# Antibody Fv substitutions against a GNAT-family acetyltransferase

The starting design was an antibody Fv with no reliably predicted position on its target, a GNAT-family acetyltransferase from Eubacteriales. All structures, and the effect of every substitution, were computed rather than measured.

Target sequence: MRVDIKALSDSELQEQGFNNTSGGMHGFGLYTDDVLSAVCITTEIPDSLNKEVRLEKLFVCEEERHYGVARKLLNHTLRTMRACGYKYAVATPDSEDAVRFLVRFGFEKAEGKSALYKIEL

Starting design: VH: EVQLVESGGGLVQPGGSLRLSCAASGFFIEFFDINWVRQAPGKGLEWVGQIEVDFFDVTTHYAESVKGRFTISRDDSKNSLYLQMNSLKTEDTAVYYCAREVAFNRSFKYWGQGTTVTVSS VL: DIVMTQTPLSLSVTPGQPASISCKSSQSLLDDDDNNVLNWVLQKPGQSPQRLIYEGDRRASGVPDRFSGSGSGTDFTLKISRVEAEDVGVYYCMQVLDSKTFGQGTKLEIK

Predicted complex (target, then binder):
């Protein structure tokens, strides 16, 4: 099984429901045997003194729904954001499974905000 | 406050068996990768094995020196991890630690206090 | 197994002076994304191990900035710019690329 991770174009981001009008949006797709199996999208948080990105989407198709696939794609995405100079990533997970995944990955609940999780890049 | 507390150490004869426990508080152990690390008297640290958690699967991995003799298991209702040690040898004499791994950066952020196993006739 | 070799195995340092510890692996520790999967761990006397550096050069939260890591691939260095009495202990490098393997440890003492 061949695995590739590729940056998403602006048109590919639009297909995922995201308009990159500000240029602060970055997306990556994970392909298995040339089939798109997972998508991860971040958006730059404007006016952040700490140079932060928000994790907008992390989706894995049902057949490839596996911690290793999600972890590999998120790791690549966040390391790319680190290389761009961002210092933190934040997320607002909406399910117990999402919280579990993010905390296992290394996110911690942000002080004073019950729904916000943060990781240092 | 995340804590890991090892217990179950003691004196055992070569060829005997012993079960160590690693009790977690402040987090649900079922969602994290936990490693066992040991330290023989006056010696350095040696990795023993780990439990690795996927979205859907749990796997275990062991150092060659203990493979086939040691088994890692988990009881989620007790929020505890176990190390079953069989066919013990004098070389297994050590302090045994459990440590929680961070998936993003692969560091061991939290360590227990250790429990002592002595294998001696 | 990936073999981790530390030098020196023992250091005696006057307070305020620098210290440097080398760690060499038998094979490259770069993962598929070109990240070095190497940790530095400190064990103070009578205590459990604690993390210091991850990914070869990134300080863990709460670690003083006098600690720094450098290197890539097979050769890594931990430096302490100004050794303090609280830095006494044994320093280990640990690879996490394939299984986990520790170096032999470097004991740091104050003169």
């Amino acid at each position: 099984m061949r695995v590739d991770i590729k940056a998403l174009s602006d048109s590919e981001l639009q297909e995922q429901g995201f308009n990159n009008t500000s240029g602060g949006m970055h997306g990556f797709g994970l392909y298995t045997d040339d089939v798109l199996s997972a998508v991860c999208i971040t958006t730059e948080i404007p006016d952040s003194l700490n140079k932060e990105v928000r994790l907008e989407k992390l989706f894995v198709c049902e057949e490839e729904r596996h911690y290793g696939v999600a972890r590999k794609l998120l790791n690549h995405t966040l390391r790319t954001m680190r290389a761009c100079g961002y210092k933190y990533a934040v997320a607002t997970p909406d399910s117990e499974d999402a919280v579990r995944f993010l905390v296992r990955f290394g996110f911690e609940k942000a002080e004073g905000k019950s729904a916000l999780y943060k990781i240092e890049l | 406050e995340v804590q890991l507390v090892e217990s179950g150490g003691g004196l055992v004869q070569p060829g005997g068996s012993l079960r160590l426990s690693c009790a977690a508080s402040g987090f649900f152990i079922e969602f994290f990768d936990i490693n066992w690390v040991r330290q023989a008297p006056g010696k350095g640290l040696e990795w023993v094995g780990q439990i690795e958690v996927d979205f859907f699967d749990v796997t275990t991995h062991y150092a060659e020196s203990v493979k086939g003799r040691f088994t890692i298991s988990r009881d989620d209702s007790k929020n505890s991890l176990y190390l079953q040690m069989n066919s013990l040898k004098t070389e297994d004499t050590a302090v045994y630690y459990c440590a929680r791994e961070v998936a993003f950066n692969r560091s061991f952020k939290y360590w227990g206090q250790g429990t002592t196993v002595t294998v001696s006739s | 197994d990936i073999v981790m070799t530390q030098t020196p195995l023992s250091l005696s340092v006057t307070p305020g002076q620098p210290a440097s510890i080398s760690c060499k692996s038998s094979q490259s520790l770069l993962d598929d994304d070109d990240n070095n999967v190497l940790n530095w761990v400190l064990q103070k006397p009578g205590q459990s191990p604690q993390r210091l550096i991850y990914e070869g050069d990134r300080r863990a939260s709460g670690v003083p900035d006098r600690f720094s890591g450098s290197g890539s691939g097979t050769d890594f260095t931990l430096k302490i710019s100004r050794v303090e009495a609280e830095d006494v202990g044994v320093y280990y490098c640990m690879q996490v690329l394939d299984s986990k393997t520790f170096g032999q440890g470097t004991k740091l003492e104050i003169k």

Binder residues carry the prefix HC (heavy chain) or LC (light chain), and numbering runs sequentially along each chain. Each candidate was made from the running best and compared with it.

## CDR-H3 and the surrounding loops

HC p.Phe104Leu, in CDR-H3, was predicted to weaken binding. It exchanged an aromatic ring for a smaller, branched hydrophobic side chain. Neither design could be placed reliably on the target, so no contact explained the loss.

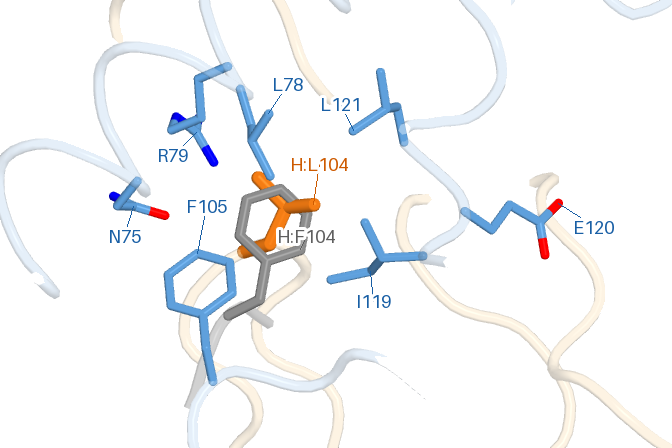
HC p.Phe104Leu is shown near target Leu78, Phe105 and Ile119, with the old side chain gray, the new one orange and target residues blue. Only one of the repeated predictions is pictured each time, with dashes for its possible hydrogen bonds; the text counts only contacts that most of the models share.

The candidate HC p.Phe31Lys + HC p.Val102Phe + HC p.Lys109Asn + LC p.Arg58Gln was predicted to bind more weakly. It added a positive charge to CDR-H1, removed one each from CDR-H3 and CDR-L2, and enlarged HC position 102. Its placement stayed uncertain, and the substitutions could not be judged separately.

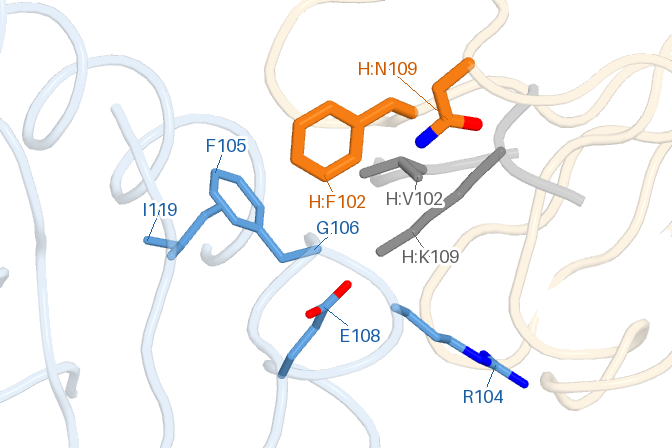
HC p.Val102Phe + HC p.Lys109Asn are shown with target Arg104, Phe105 and Glu108.

HC p.Phe31Met + HC p.Phe32Tyr + HC p.Lys109Leu + LC p.Asn35Asp was also predicted to weaken binding. Adjacent CDR-H1 phenylalanines were replaced, CDR-H3 lost a positive charge and CDR-L1 gained a negative one. No dependable interface emerged to show which mattered.

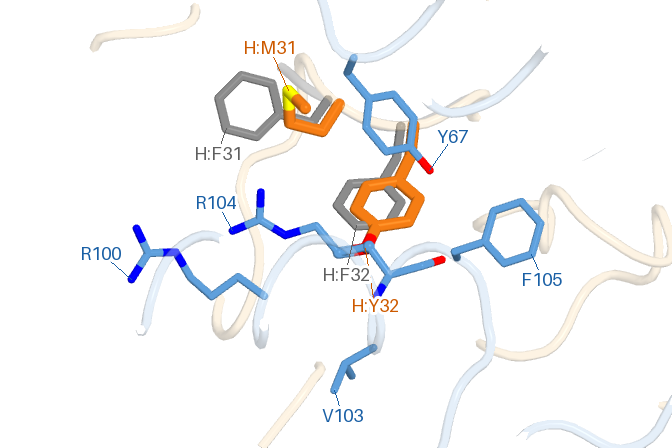
HC p.Phe31Met + HC p.Phe32Tyr appear near target Arg100, Val103 and Arg104, with the old binder overlaid on the new pose.

HC p.Phe56Tyr left predicted binding about the same. Adding a hydroxyl to this CDR-H2 ring did not settle the Fv's position, and the substitution was not kept.

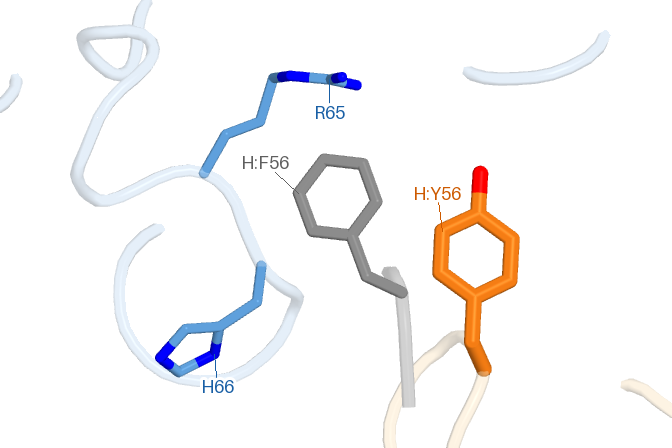
HC p.Phe56Tyr is shown beside target Arg65 and His66.

With HC p.Phe104Met, the Fv was predicted to bind more weakly. Contacts remained unresolved, but since both leucine and flexible methionine fell short of phenylalanine, hydrophobicity alone seemed insufficient at this CDR-H3 position.

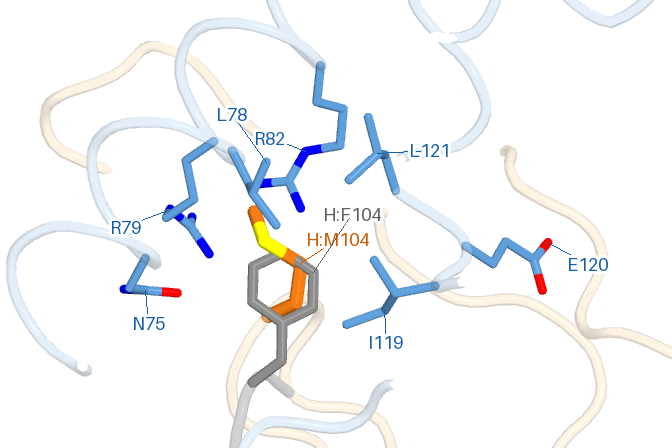
HC p.Phe104Met is shown among target Leu78, Arg79, Ile119 and Leu121.

Weaker binding was predicted for HC p.Phe32Tyr + HC p.Asp33Asn + HC p.Ala103Gly + HC p.Phe104Asn. CDR-H1 gained a hydroxyl and lost a charge, while CDR-H3 became more flexible and polar. Losing the HC Phe104 ring may have contributed, although there were no trustworthy contacts to confirm this.

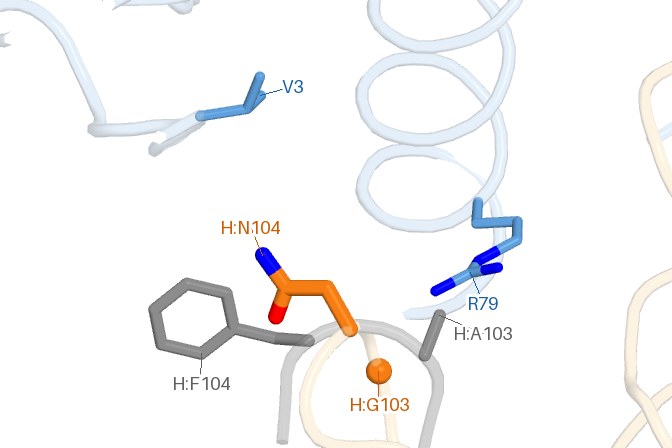
HC p.Ala103Gly + HC p.Phe104Asn appear with target Val3 and Arg79, with the old binder superposed on the new pose.

HC p.Phe31Gln + HC p.Ala103Tyr + HC p.Phe104Asp + LC p.Glu55Tyr was predicted to weaken binding. It replaced rings in CDR-H1 and CDR-H3 with polar or charged groups and introduced tyrosines into CDR-H3 and CDR-L2. The binding mode again remained undefined, and the starting design was still the running best.

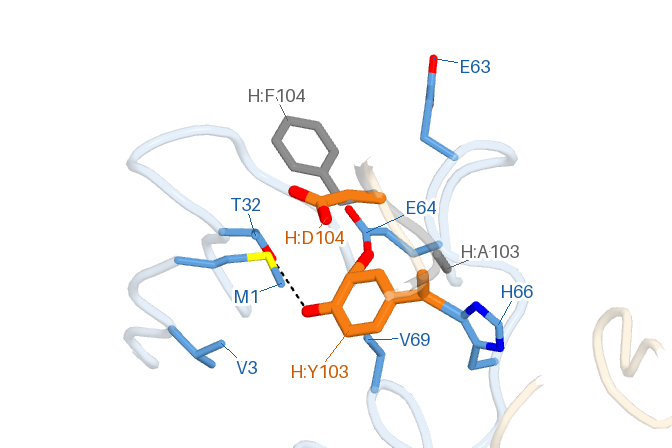
HC p.Ala103Tyr + HC p.Phe104Asp appear near target Glu63, Glu64 and His66, with the old binder overlaid on the new pose.

## CDR-H2, CDR-L1 and CDR-H1

HC p.Phe55Asp, in CDR-H2, was predicted to strengthen binding greatly and became the running best. The Fv now had a well-defined position, in which HC Asp55 lay against target Tyr67 and hydrogen-bonded to the backbone of target Gly68. A carboxylate can accept a hydrogen bond from an exposed backbone amide, which a phenyl ring cannot, and this plausibly anchored CDR-H2 to the target loop.

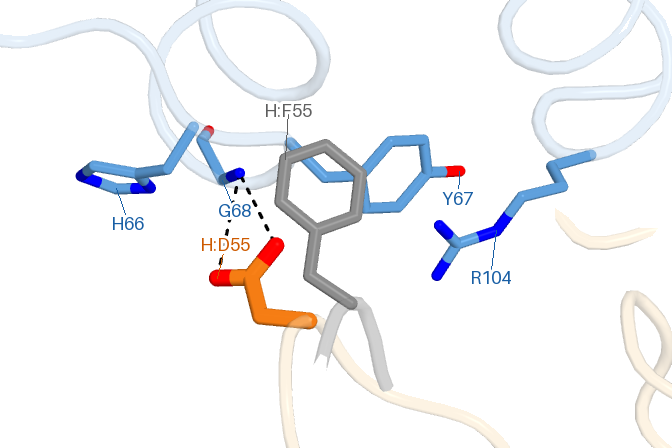
HC p.Phe55Asp appears beside target His66, Tyr67 and Gly68, with the old binder superposed on the new pose.

LC p.Asn36Ser made no appreciable difference to predicted binding and was not carried forward. Neither side chain at this CDR-L1 position touched the target consistently, which probably explained the tolerance.

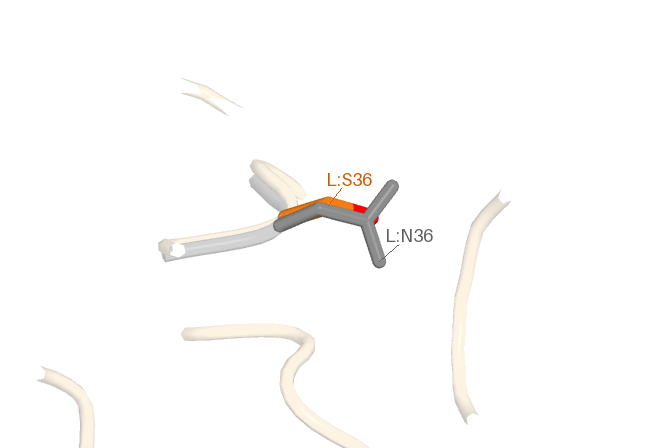
LC p.Asn36Ser is shown with no target residue close enough to draw.

The candidate carrying HC p.Phe32His was predicted to bind much more tightly and became the running best. Both the old and new CDR-H1 rings rested against Val103 in a target helix, so the contacts did not explain the gain. The smaller, more polar imidazole may have suited the surroundings better while preserving that packing.

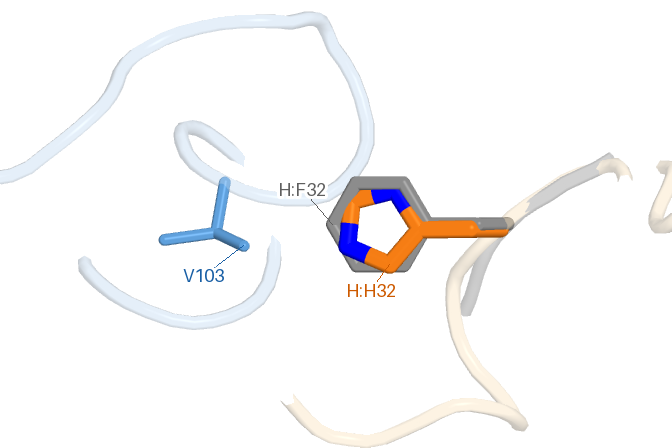
HC p.Phe32His is shown against target Val103.

## The loops facing the target helices

HC p.Ala103Ile was predicted to weaken binding and was dropped. The CDR-H3 alanine had sat against target Phe105, whereas isoleucine contacted target Arg104 instead. The shift suggested that the space beside target Phe105 was too tight for a bulky, branched side chain.

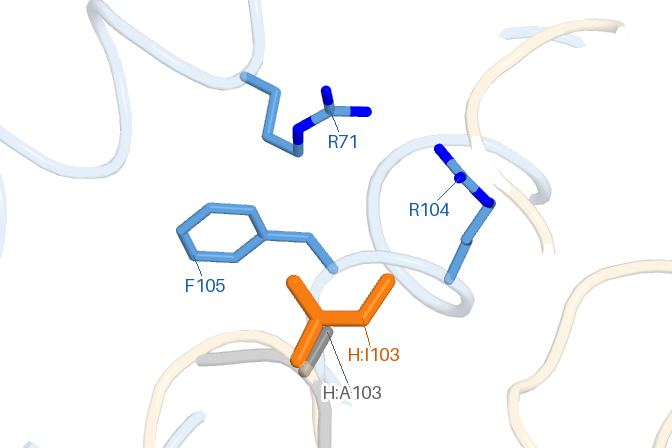
HC p.Ala103Ile is shown with target Arg71, Arg104 and Phe105.

HC p.Phe31Tyr + HC p.Val53Asn + LC p.Asn35Tyr + LC p.Arg58Asn was predicted to strengthen binding, and all four substitutions entered the running best. In CDR-H1, HC Tyr31 kept phenylalanine's contacts with target Arg100 and Arg104 and also reached target Val103. In CDR-H2, HC Asn53 packed against target Arg104, which valine had only grazed.

In CDR-L2, LC Arg58 had placed a positive charge beside target Arg82, whereas LC Asn58 kept the packing and formed a hydrogen bond to it. In CDR-L1, LC Tyr35 still lay against target Arg79 but lacked asparagine's hydrogen bond. That arginine also lost a hydrogen bond with the HC Phe104 backbone, while gaining salt bridges to LC Asp31 and LC Asp33. Better charge matching was a plausible reason for the improvement, but no single substitution could be credited.

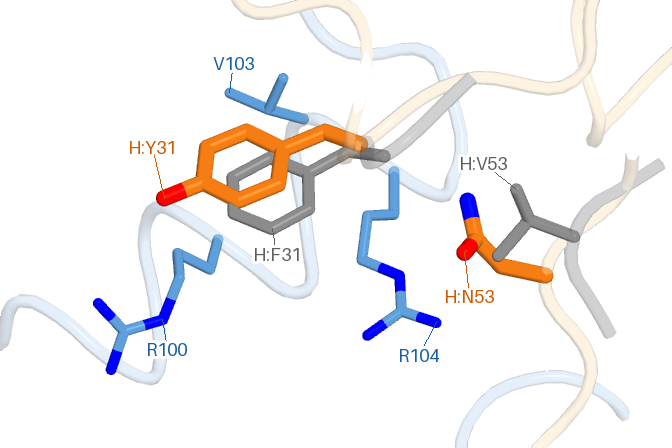
HC p.Phe31Tyr + HC p.Val53Asn are shown with target Arg100, Val103 and Arg104.

With HC p.His32Asp, the Fv was predicted to bind far more weakly, so histidine stayed. Its ring had packed against target Val103, but aspartate only skimmed target Val103 and Arg104, and neighboring HC Tyr31 also lost its contact with the valine. New hydrogen bonds, from the HC Asn53 backbone to target Arg104 and from HC Asp55 to target His66, evidently did not compensate. A short, charged side chain probably covered the hydrophobic valine poorly.

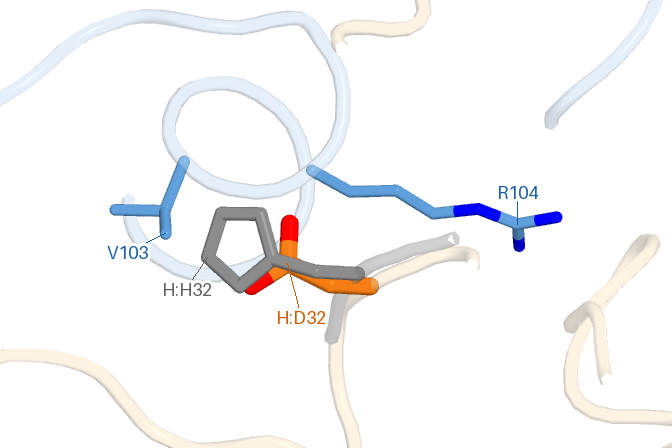
HC p.His32Asp is shown near target Val103 and Arg104.

Predicted binding was essentially unchanged by HC p.Val102Ile, and valine was retained. Both CDR-H3 side chains merely brushed target Phe105 and Gly106, so the extra carbon apparently added little packing. A new backbone hydrogen bond between HC Asn53 and target Arg104 brought no clear benefit.

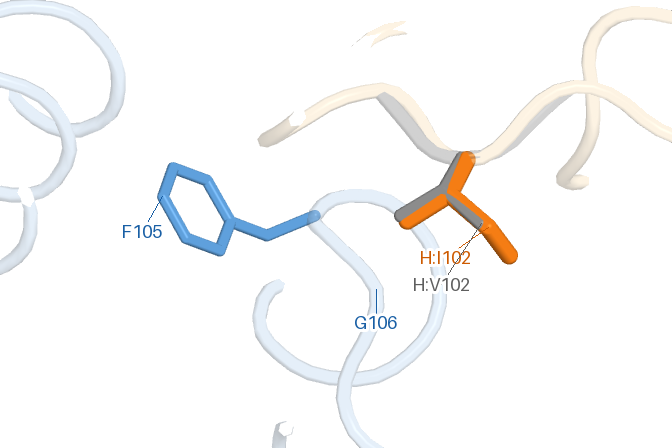
HC p.Val102Ile is shown beside target Phe105 and Gly106.

HC p.Asn53Arg + HC p.Asp54Glu + HC p.Val102Met + HC p.Phe104Val was predicted to weaken binding sharply and was discarded. In CDR-H2, HC Arg53 gave up asparagine's packing against target Arg104 and brought a like charge near target Arg71. HC Glu54 made a backbone hydrogen bond to target Arg104, which aspartate had scarcely reached.

In CDR-H3, HC Met102 lost even valine's marginal contacts. HC Val104 still touched target Leu78, Phe105, Ile119 and Leu121, but lacked phenylalanine's packing against target Asn75 and Arg79 and its main-chain hydrogen bond with target Phe105. HC Tyr31, HC His32 and HC Ala103 also lost packing, despite new contacts elsewhere with target Arg79, Arg82 and Glu120. Repulsion and the missing ring were both plausible causes, though neither was isolated here.

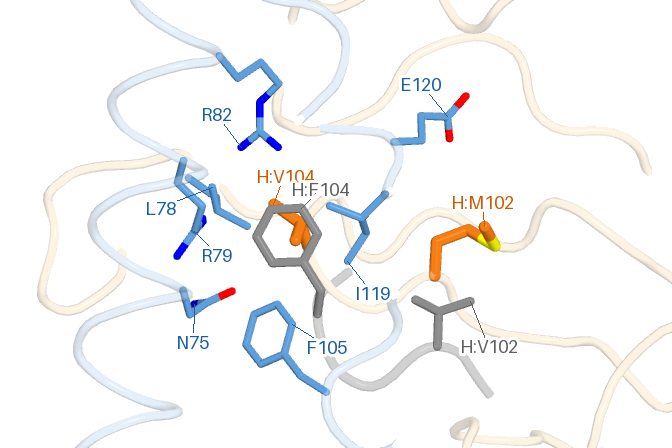
HC p.Val102Met + HC p.Phe104Val are shown among target Asn75, Leu78, Arg79, Phe105 and Ile119.

## The whole interface

The best design overall carried HC p.Phe31Tyr + HC p.Phe32His + HC p.Val53Asn + HC p.Phe55Asp + LC p.Asn35Tyr + LC p.Arg58Asn. It was predicted to bind far more tightly than the starting design, through a confidently modelled interface.

Final design: VH: EVQLVESGGGLVQPGGSLRLSCAASGFFIEYHDINWVRQAPGKGLEWVGQIENDDFDVTTHYAESVKGRFTISRDDSKNSLYLQMNSLKTEDTAVYYCAREVAFNRSFKYWGQGTTVTVSS VL: DIVMTQTPLSLSVTPGQPASISCKSSQSLLDDDDYNVLNWVLQKPGQSPQRLIYEGDNRASGVPDRFSGSGSGTDFTLKISRVEAEDVGVYYCMQVLDSKTFGQGTKLEIK

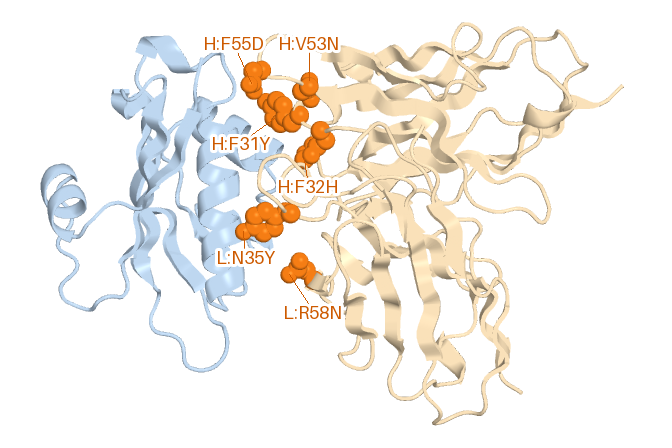
The final complex is shown with the target pale blue, the binder pale orange and the side chains that differ from the start as orange spheres.

The predictions favored an aromatic center surrounded by matched polar groups. At HC position 104, phenylalanine outperformed leucine and methionine, and in the final complex it lay among target Leu78, Phe105, Ile119 and Leu121, with a small alanine preferred beside it at HC position 103. The clearest individual gains came from HC Asp55, a hydrogen-bond acceptor for the target Gly68 backbone, and HC His32, a polar ring over target Val103. HC Tyr31, HC Asn53, LC Tyr35 and neutral LC Asn58 were supported only as a group.

In the favored arrangement, acidic LC Asp31, LC Asp33 and LC Glu55 met the basic helix bearing target Lys72, Arg79 and Arg82. HC Arg100 and HC Lys109 paired with target Glu108, and LC Arg51 with target Glu120, although none of these salt bridges was tested alone. The predictions disfavored removing the HC Phe104 ring, adding bulk at HC position 103 and placing aspartate at HC position 32. Less certainly, they also disfavored positive charges facing target Arg71 or Arg82.